# Side-chain substitutions in a minibinder against a bacterial SCP orthologue domain

The surface covered by the binder combines an arginine-bearing helix with neighbouring strands and loops, where hydrophobic and charged side chains lie close together. It belongs to a bacterial SCP orthologue domain-containing protein from Actinomycetaceae. The structures described here are computed models, so every effect on binding is a prediction rather than a measurement.

Target sequence: MPGTIESHQAMPLLARAAAGETLEADQARTAARFALRELAQRHPGRSVEVRVPFAGAVQILPGPSHRRGTPPNVVEMAIGVFVDLCVGRSTWDEAVAAGEVSASGVRASLSGLVPLYGDAILARWR

Starting minibinder, 64 residues: MSNAYFPSSPEYDEVNEETYLLIKKSGDKELKDLFWGSFFIADKDEAMEVMKALAEEAKAKIAA

Computed backbone of the complex, before any changes:
Amino acid sequence: MPGTIESHQAMPLLARAAAGETLEADQARTAARFALRELAQRHPGRSVEVRVPFAGAVQILPGPSHRRGTPPNVVEMAIGVFVDLCVGRSTWDEAVAAGEVSASGVRASLSGLVPLYGDAILARWR
Amino acid sequence: MSNAYFPSSPEYDEVNEETYLLIKKSGDKELKDLFWGSFFIADKDEAMEVMKALAEEAKAKIAA
């Protein structure tokens, strides 16, 4: 059965992105999908939907959830933007100021939730 | 619990990408919300069939 993306697959890719490399499309999807799962595991809930085109989507954080139709809190960004946030190459505020994220809803923010991976962890995979 | 399970297959990735691009081109907000909602369908074969149906609706919107 096709399984879960494992850390030995994704962490080297995240480390390369942290060093400034632009990943190939299939590698970027692998890294982003692993990081999306990590984000959702660290912050379980259904009140904010995080959308990354070509990679996928997760719901995070406790609070009111999507019961019908349009989700109440949505953030959307390209794969490269999401990966950069996850590895600390940019901050949420920088991505917002650059117009690189779309955020809808009063709680639609990843501030304080990214990065997921610090320099010490990423260095183990270089 | 986790919505990050994605079958590693070229066919799934192609359908996903094509459907996203068609919906974006259509400008239809309801189709966009349905597309993103499909990632929370547990059966991934069903999710793929939903994505394909959304792609067809998006093509019809673009043609109209």

The binder has an N-terminal loop followed by three helices. Each design is compared with the parent sequence, meaning the best one so far, which is initially the starting minibinder. Residues belong to the binder unless identified as the target's.

## Serine in place of Ala4, tyrosine in place of Pro7, glutamate in place of Lys29, lysine in place of Glu49

Predicted binding is essentially unchanged. In the loop, Ser4 gains a hydrogen bond to the backbone of target Ala57 and rests against target Val58, while Tyr7 only grazes the target. Neither charge reversal, in the second and third helices, makes a lasting contact. The new hydrogen bond brings no evident net benefit, and the parent sequence stays.

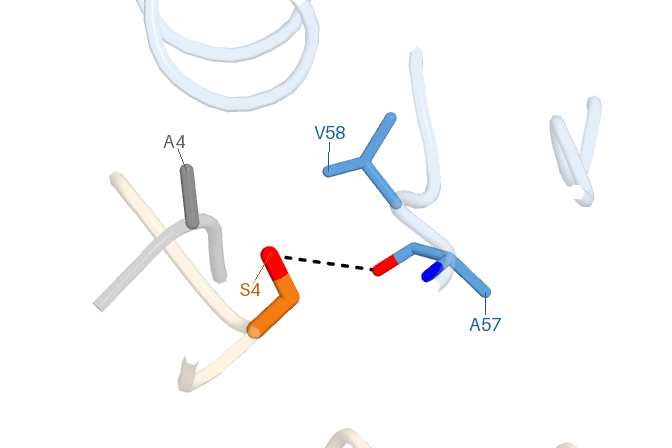
Serine in place of Ala4 near target Ala57 and Val58, with the old binder laid onto the new pose; old side chains are gray, new ones orange and target residues blue. The close-ups each come from a single predicted structure, whose polar contacts are dashed; a bond that most other predictions lack is treated as absent in the text.

## Phenylalanine in place of Ala4, isoleucine in place of Glu17, glutamate in place of Asp33, tyrosine in place of Phe40

This design draws level with the parent sequence in the prediction and is not adopted. Tyr40, in the second helix, keeps the ring's packing on target Ala57, Val58 and Gln59, and hydrogen-bonds to target Glu49. Ile17 still touches target Phe54, and Phe4 finds no partner. Glu33 loses the aspartate's salt bridge to target Arg51, so gains and losses may cancel.

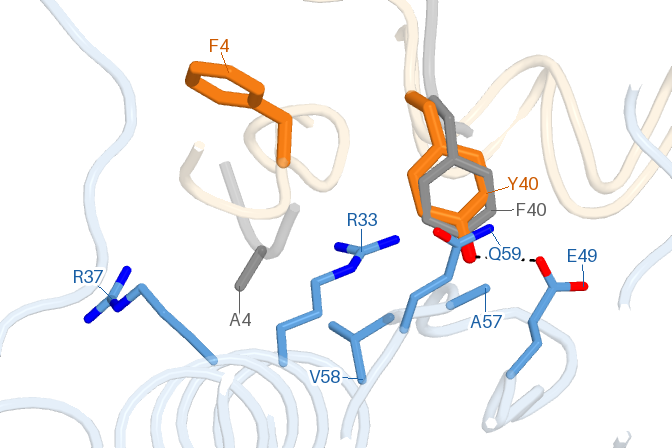
Tyrosine in place of Phe40 and phenylalanine in place of Ala4, with target Arg33, Glu49 and Val58.

## Leucine in place of Asp13 and of Lys32

The pair is predicted to diminish binding, and no reliable pose emerges. In the parent sequence, Asp13 in the first helix forms salt bridges with target Arg29 and Arg33, and Lys32 in the second pairs with target Glu76. Leucine can make none of these, though the two losses cannot be weighed separately.

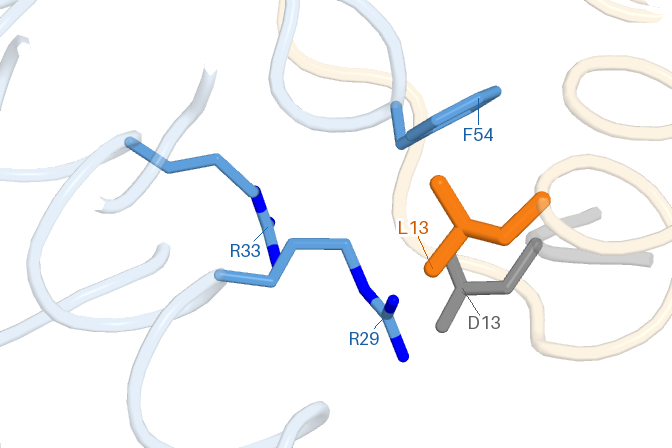
Leucine in place of Asp13, with target Arg29, Arg33 and Phe54.

## Leucine in place of Phe6, glutamine in place of Tyr20, tyrosine in place of Phe39, tryptophan in place of Phe40

The design comes out behind in the prediction, with its placement uncertain. The original rings all pack against the target: Phe6 at Arg33, Tyr20 at Pro53 and Phe54, and Phe39 and Phe40 around Ala57. Altering them together plausibly spoils the fit.

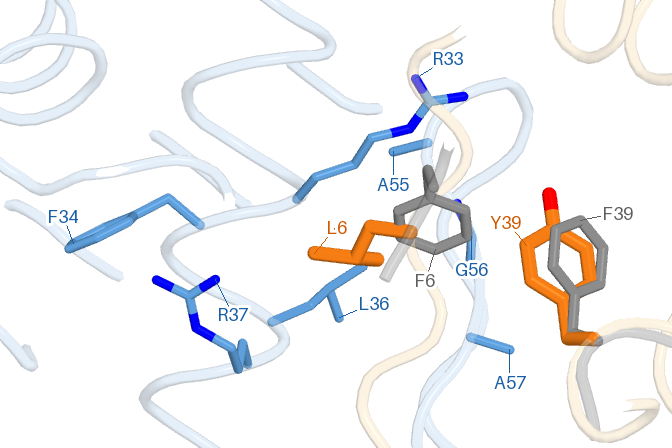
Leucine in place of Phe6 and tyrosine in place of Phe39, laid onto the earlier pose near target Arg33, Gly56 and Ala57.

## Alanine in place of Asp33, leucine in place of Phe40

The prediction barely moves, and the parent sequence is retained. Ala33 gives up the salt bridge to target Arg51, Leu40 merely brushes target Gln59, and the binder shifts position. The thinner contacts do not explain the even result.

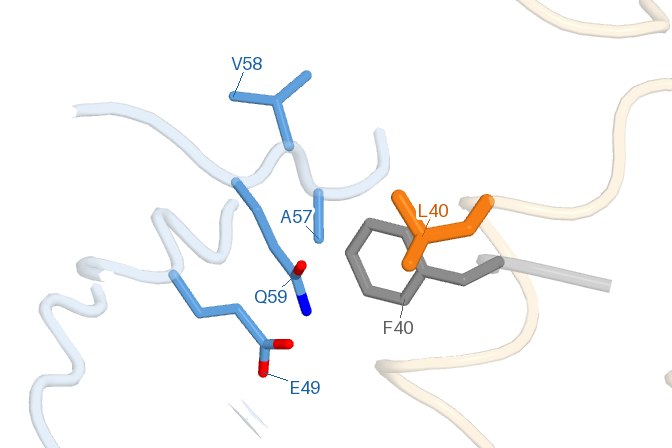
Leucine in place of Phe40, with target Glu49, Ala57, Val58 and Gln59.

## Glutamine in place of Phe6, threonine in place of Asp33

These substitutions leave predicted binding about where it was and are not kept. Gln6 stays against target Gly56 but leaves target Arg33, while Thr33 trades the salt bridge for packing on target Gly69. Repeated tolerance suggests that the charge of Asp33 is dispensable.

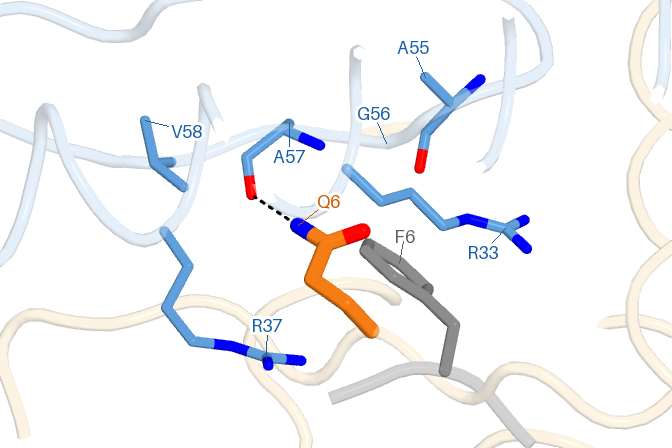
Glutamine in place of Phe6, with target Arg33, Gly56 and Val58.

## Alanine in place of Leu21, leucine in place of Phe40

Here the design falls behind in the prediction and has no dependable pose. Leu21, in the first helix, normally lies against target Phe54, which a methyl group may fail to reach. Because Leu40 is tolerated alongside Ala33, suspicion falls on Ala21 or on the combination.

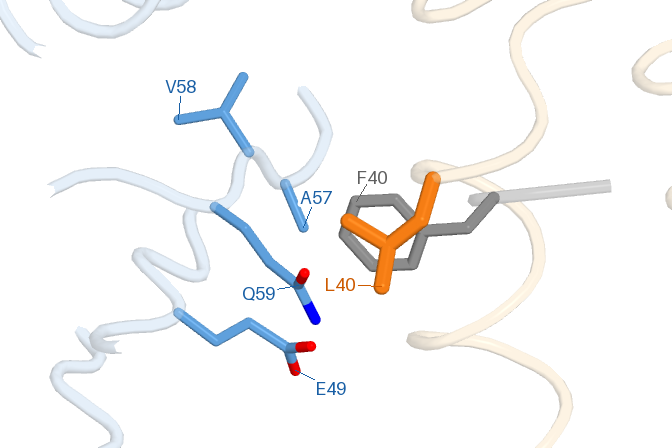
Leucine in place of Phe40, with target Glu49 and Ala57 to Gln59.

## Valine in place of Tyr20, tryptophan in place of Phe39

Binding is predicted to diminish. Val20 still reaches target Phe54 but loses target Pro53, whose ring offers an aromatic side chain a good stacking partner. Trp39 extends its packing to target Ala55, yet the combination brings no recovery.

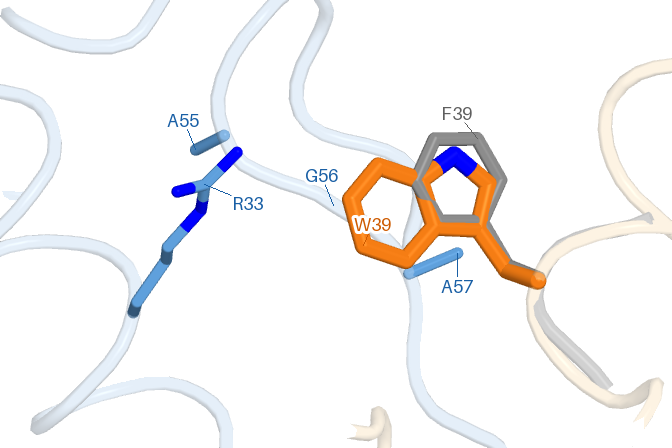
Tryptophan in place of Phe39, with target Ala55, Gly56 and Ala57.

## Phenylalanine in place of Pro7, methionine in place of Asn16, lysine in place of Leu34, phenylalanine in place of Trp36

This design comes out far ahead in the prediction and becomes the parent sequence. Met16 packs against target Phe54, which asparagine only skimmed, placing a flexible nonpolar chain on an aromatic ring. The backbone of Phe7 hydrogen-bonds to target Arg33. Phe36 keeps the tryptophan's contacts with target Arg51, Pro53 and Ala57, exchanging target Val52 for Glu76, and Lys34 has no steady partner.

Elsewhere, Tyr20 gains a hydrogen bond to target Glu76, and Glu17 a salt bridge to target Arg29. Fuller coverage of target Phe54 is a plausible contributor, but no substitution can be credited alone.

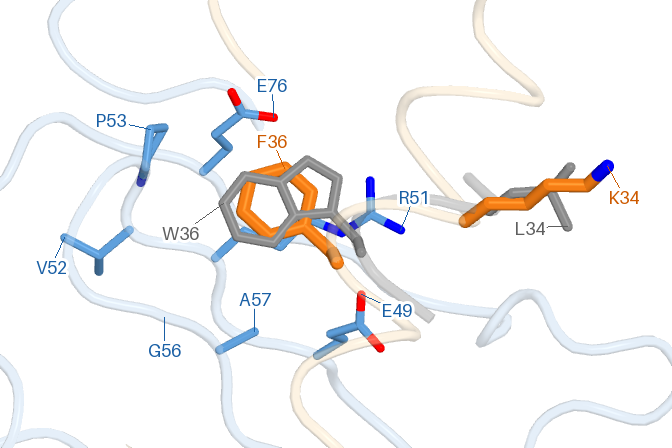
Phenylalanine in place of Trp36 and lysine in place of Leu34, with target Arg51, Pro53, Ala57 and Glu76.

## Glutamate in place of Leu21, arginine in place of Lys29 and of Lys32, valine in place of Phe40

The prediction puts this design behind the new parent sequence. Glu21 hardly reaches target Phe54, and Val40 withdraws from target Ala57 and Val58, so hydrophobic packing thins at separate sites. Arg32 preserves the salt bridge to target Glu76 but sits near the like charge of target Arg51. Arg29 makes no stable contact.

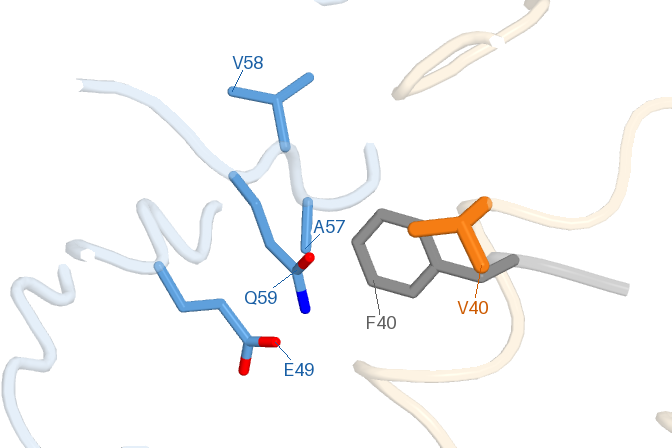
Valine in place of Phe40, with target Ala57, Val58 and Gln59.

## Leucine in place of Asp13, asparagine in place of Asp33, tryptophan in place of Phe36, alanine in place of Met51

Together these are predicted to diminish binding sharply. Leu13 touches target Arg29 but loses the salt bridges and all contact with target Arg33. Asn33 hydrogen-bonds to target Arg51 and Thr70, Trp36 loses target Glu76, and Met16 comes off target Phe54. Position 51, in the third helix, makes no steady contact either way. Leucine at 13 has now accompanied a decline twice and may suit the arginines poorly.

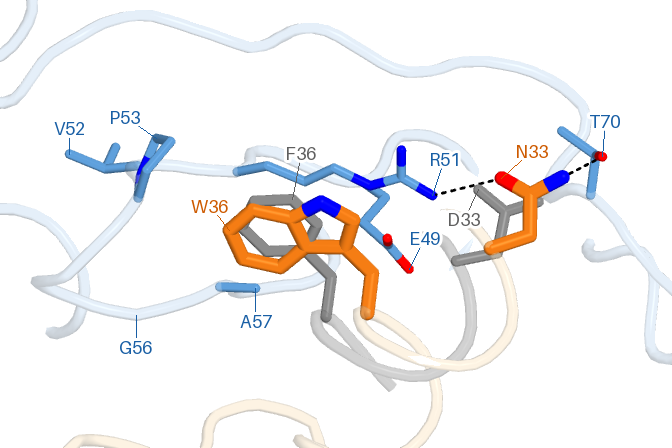
Tryptophan in place of Phe36 and asparagine in place of Asp33, with target Arg51, Pro53 and Thr70.

## Tyrosine in place of Asn3, glutamine in place of Tyr20, leucine in place of Asp33, arginine in place of Phe36

The design lands far behind in the prediction, without a trustworthy pose. The rings that covered target Pro53 are gone, and Arg36 would bring positive charge close to target Arg51, where Leu33 offers no compensation. The side chain of Asn3, which lay by target Val58 and Gln59, also changes. Any of these could contribute.

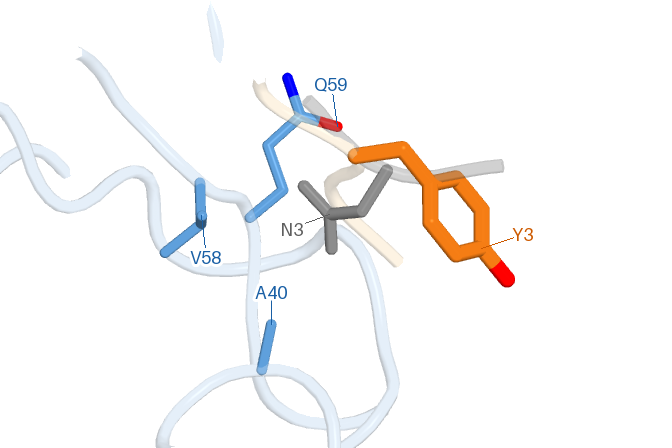
Tyrosine in place of Asn3, laid onto the earlier pose beside target Ala40, Val58 and Gln59.

## Leucine in place of Phe6, isoleucine in place of Leu21

Even these conservative substitutions are predicted to diminish binding. Leu6 keeps the phenylalanine's contacts with target Arg33, Leu36 and Gly56, whereas Ile21 only just meets target Phe54. The contacts point toward position 21, where branching near the backbone may alter reach, although the smaller Leu6 could also matter.

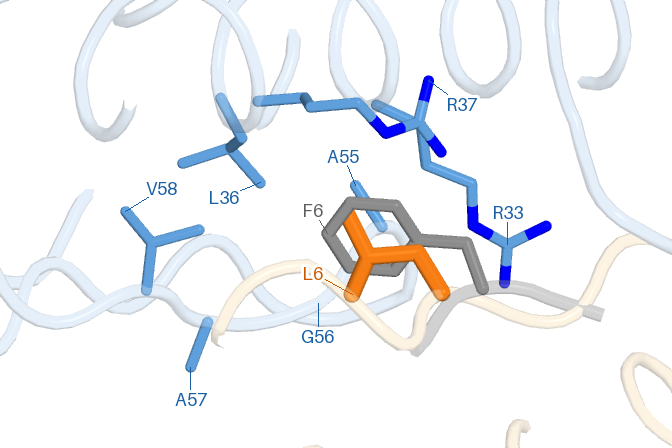
Leucine in place of Phe6, with target Arg33, Leu36 and Gly56.

## Phenylalanine in place of Asp13, asparagine in place of Asp33

The pair is predicted to boost binding and is carried forward in a new parent sequence. Phe13 gives up the salt bridges but packs against both target Arg29 and Arg33. An aromatic face can make cation–π interactions with arginine, which may explain why this design succeeds in the model where those with leucine do not. Asn33 holds target Arg51 by a hydrogen bond, and Ser8 gains one to target Arg33. Since other neutral residues at 33 bring no gain, Phe13 is the likelier contributor, though it is not tested alone.

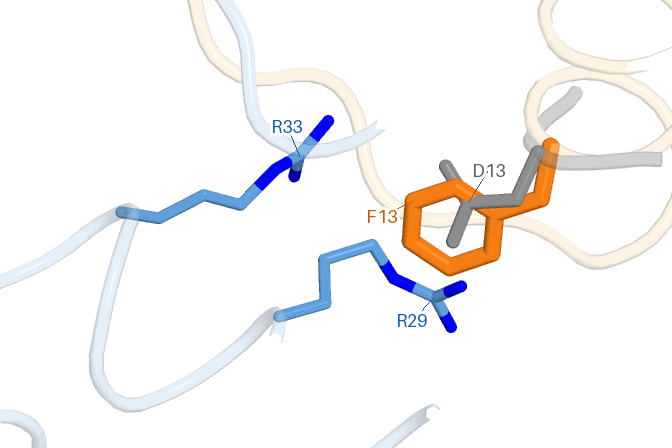
Phenylalanine in place of Asp13, with target Arg29 and Arg33.

## Tryptophan in place of Phe6, glutamine in place of Glu17, glutamate in place of Leu21, aspartate in place of Asn33

Predicted binding drops steeply. Phe6 had nestled among target Arg33, Leu36, Arg37 and Val58, but Trp6 makes no lasting contact, perhaps because it is too bulky. The pose shifts, and Phe7 and Ser8 lose their hydrogen bonds. Gln17 forfeits the salt bridge to target Arg29, and Glu21 scarcely contacts target Phe54. Aspartate's restored salt bridge to target Arg51 does not rescue the design.

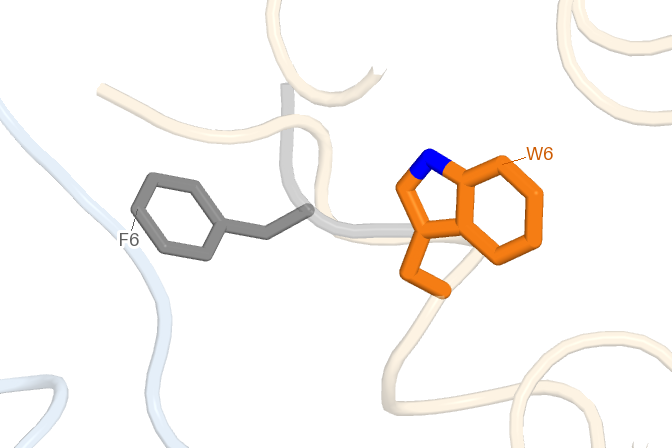
Tryptophan in place of Phe6, with the old binder laid onto the new pose and no target residue close enough to draw.

## Glycine in place of Ser8, arginine in place of Glu17, glycine in place of Leu21, aspartate in place of Asn33

This combination comes out far behind in the prediction, and its pose is unresolved. The glycines remove side chains that met target Arg33 and Phe54, and Gly21 may loosen the first helix. Arg17 would put a like charge beside target Arg29. Asp33, present in earlier parent sequences, seems a less likely cause.

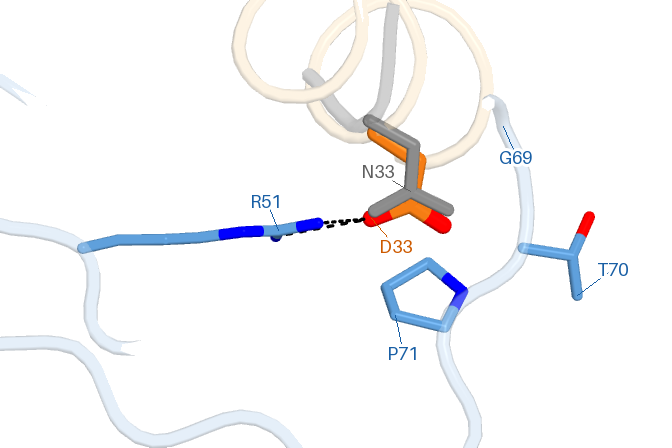
Aspartate in place of Asn33, with target Arg51, Gly69, Thr70 and Pro71.

## Histidine in place of Phe7, tryptophan in place of Phe36

The prediction shows little difference, so the parent sequence stands. His7 retains the hydrogen bond to target Arg33, as expected for a backbone contact. Trp36 still covers target Arg51 and Pro53, exchanging target Glu76 for Val52 and Ala57, while Tyr20 loses its hydrogen bond. Either ring appears acceptable at 36, which argues against that substitution alone driving the earlier large changes.

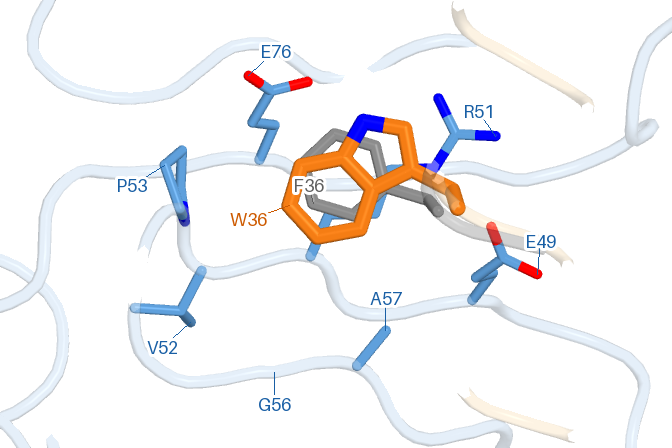
Tryptophan in place of Phe36, with target Arg51, Val52, Pro53 and Ala57.

## Proline in place of Phe7, aspartate in place of Phe13 and of Met16, tryptophan in place of Phe36

A large loss of binding is predicted. Asp13 recovers its salt bridges to target Arg29 and Arg33, but Asp16 makes only glancing contact with target Phe54, and Ser8, Tyr20 and Asn33 lose hydrogen bonds. Pro7 keeps the backbone bond to target Arg33. With Trp36 tolerated in the preceding design, the loss of packing at 13 and 16 is a reasonable explanation.

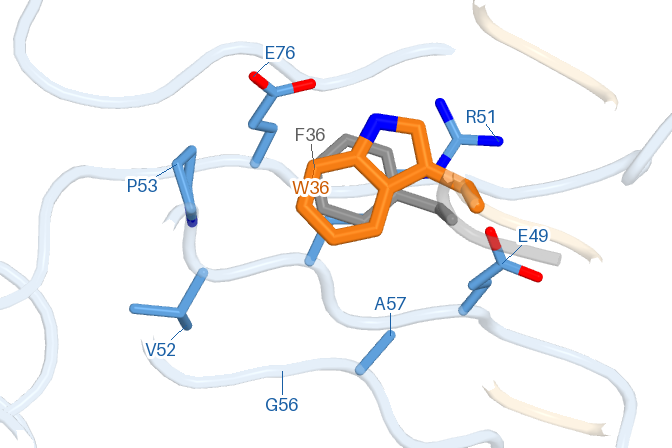
Tryptophan in place of Phe36, with target Arg51, Pro53, Ala57 and Glu76.

## The resulting design and what the target favors

The best design overall carries Phe7, Phe13, Met16, Asn33, Lys34 and Phe36. It comes out far ahead of the starting minibinder in the prediction, with a confidently modelled interface.

Final sequence: MSNAYFFSSPEYFEVMEETYLLIKKSGDKELKNKFFGSFFIADKDEAMEVMKALAEEAKAKIAA

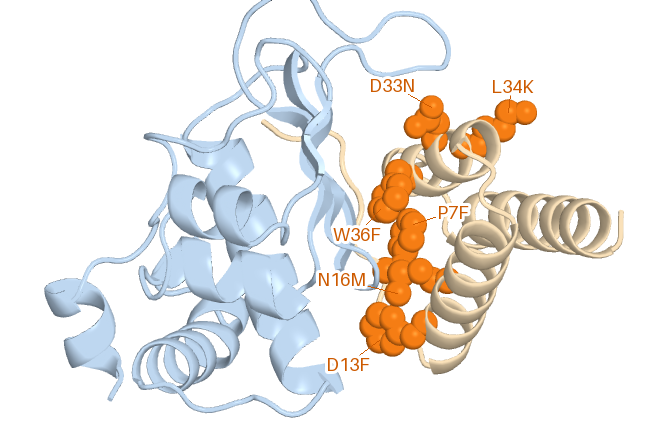
The whole final complex, with the target pale blue, the binder pale orange and side chains that differ from the start as orange spheres.

The predictions favor close packing around target Pro53 and Phe54, supplied by methionine at 16, tyrosine at 20 and leucine at 21. Every design that replaces Tyr20 or Leu21 falls behind, although always with other substitutions present. At target Arg29 and Arg33, the models favor phenylalanine at 13, supported by glutamate at 17 and serine at 8. Phe6 fits the neighbouring patch, though glutamine is tolerated there in the starting background.

On the second helix, the favored arrangement is phenylalanine or tryptophan at 36, phenylalanines at 39 and 40 along the target strand, and Lys32 paired with target Glu76. Position 40 can accept tyrosine or, in one setting, leucine, and position 33 needs no charge. The predictions caution against leucine at 13, tryptophan at 6, small or acidic side chains at 16 and 21, and added positive charge beside the target's arginines.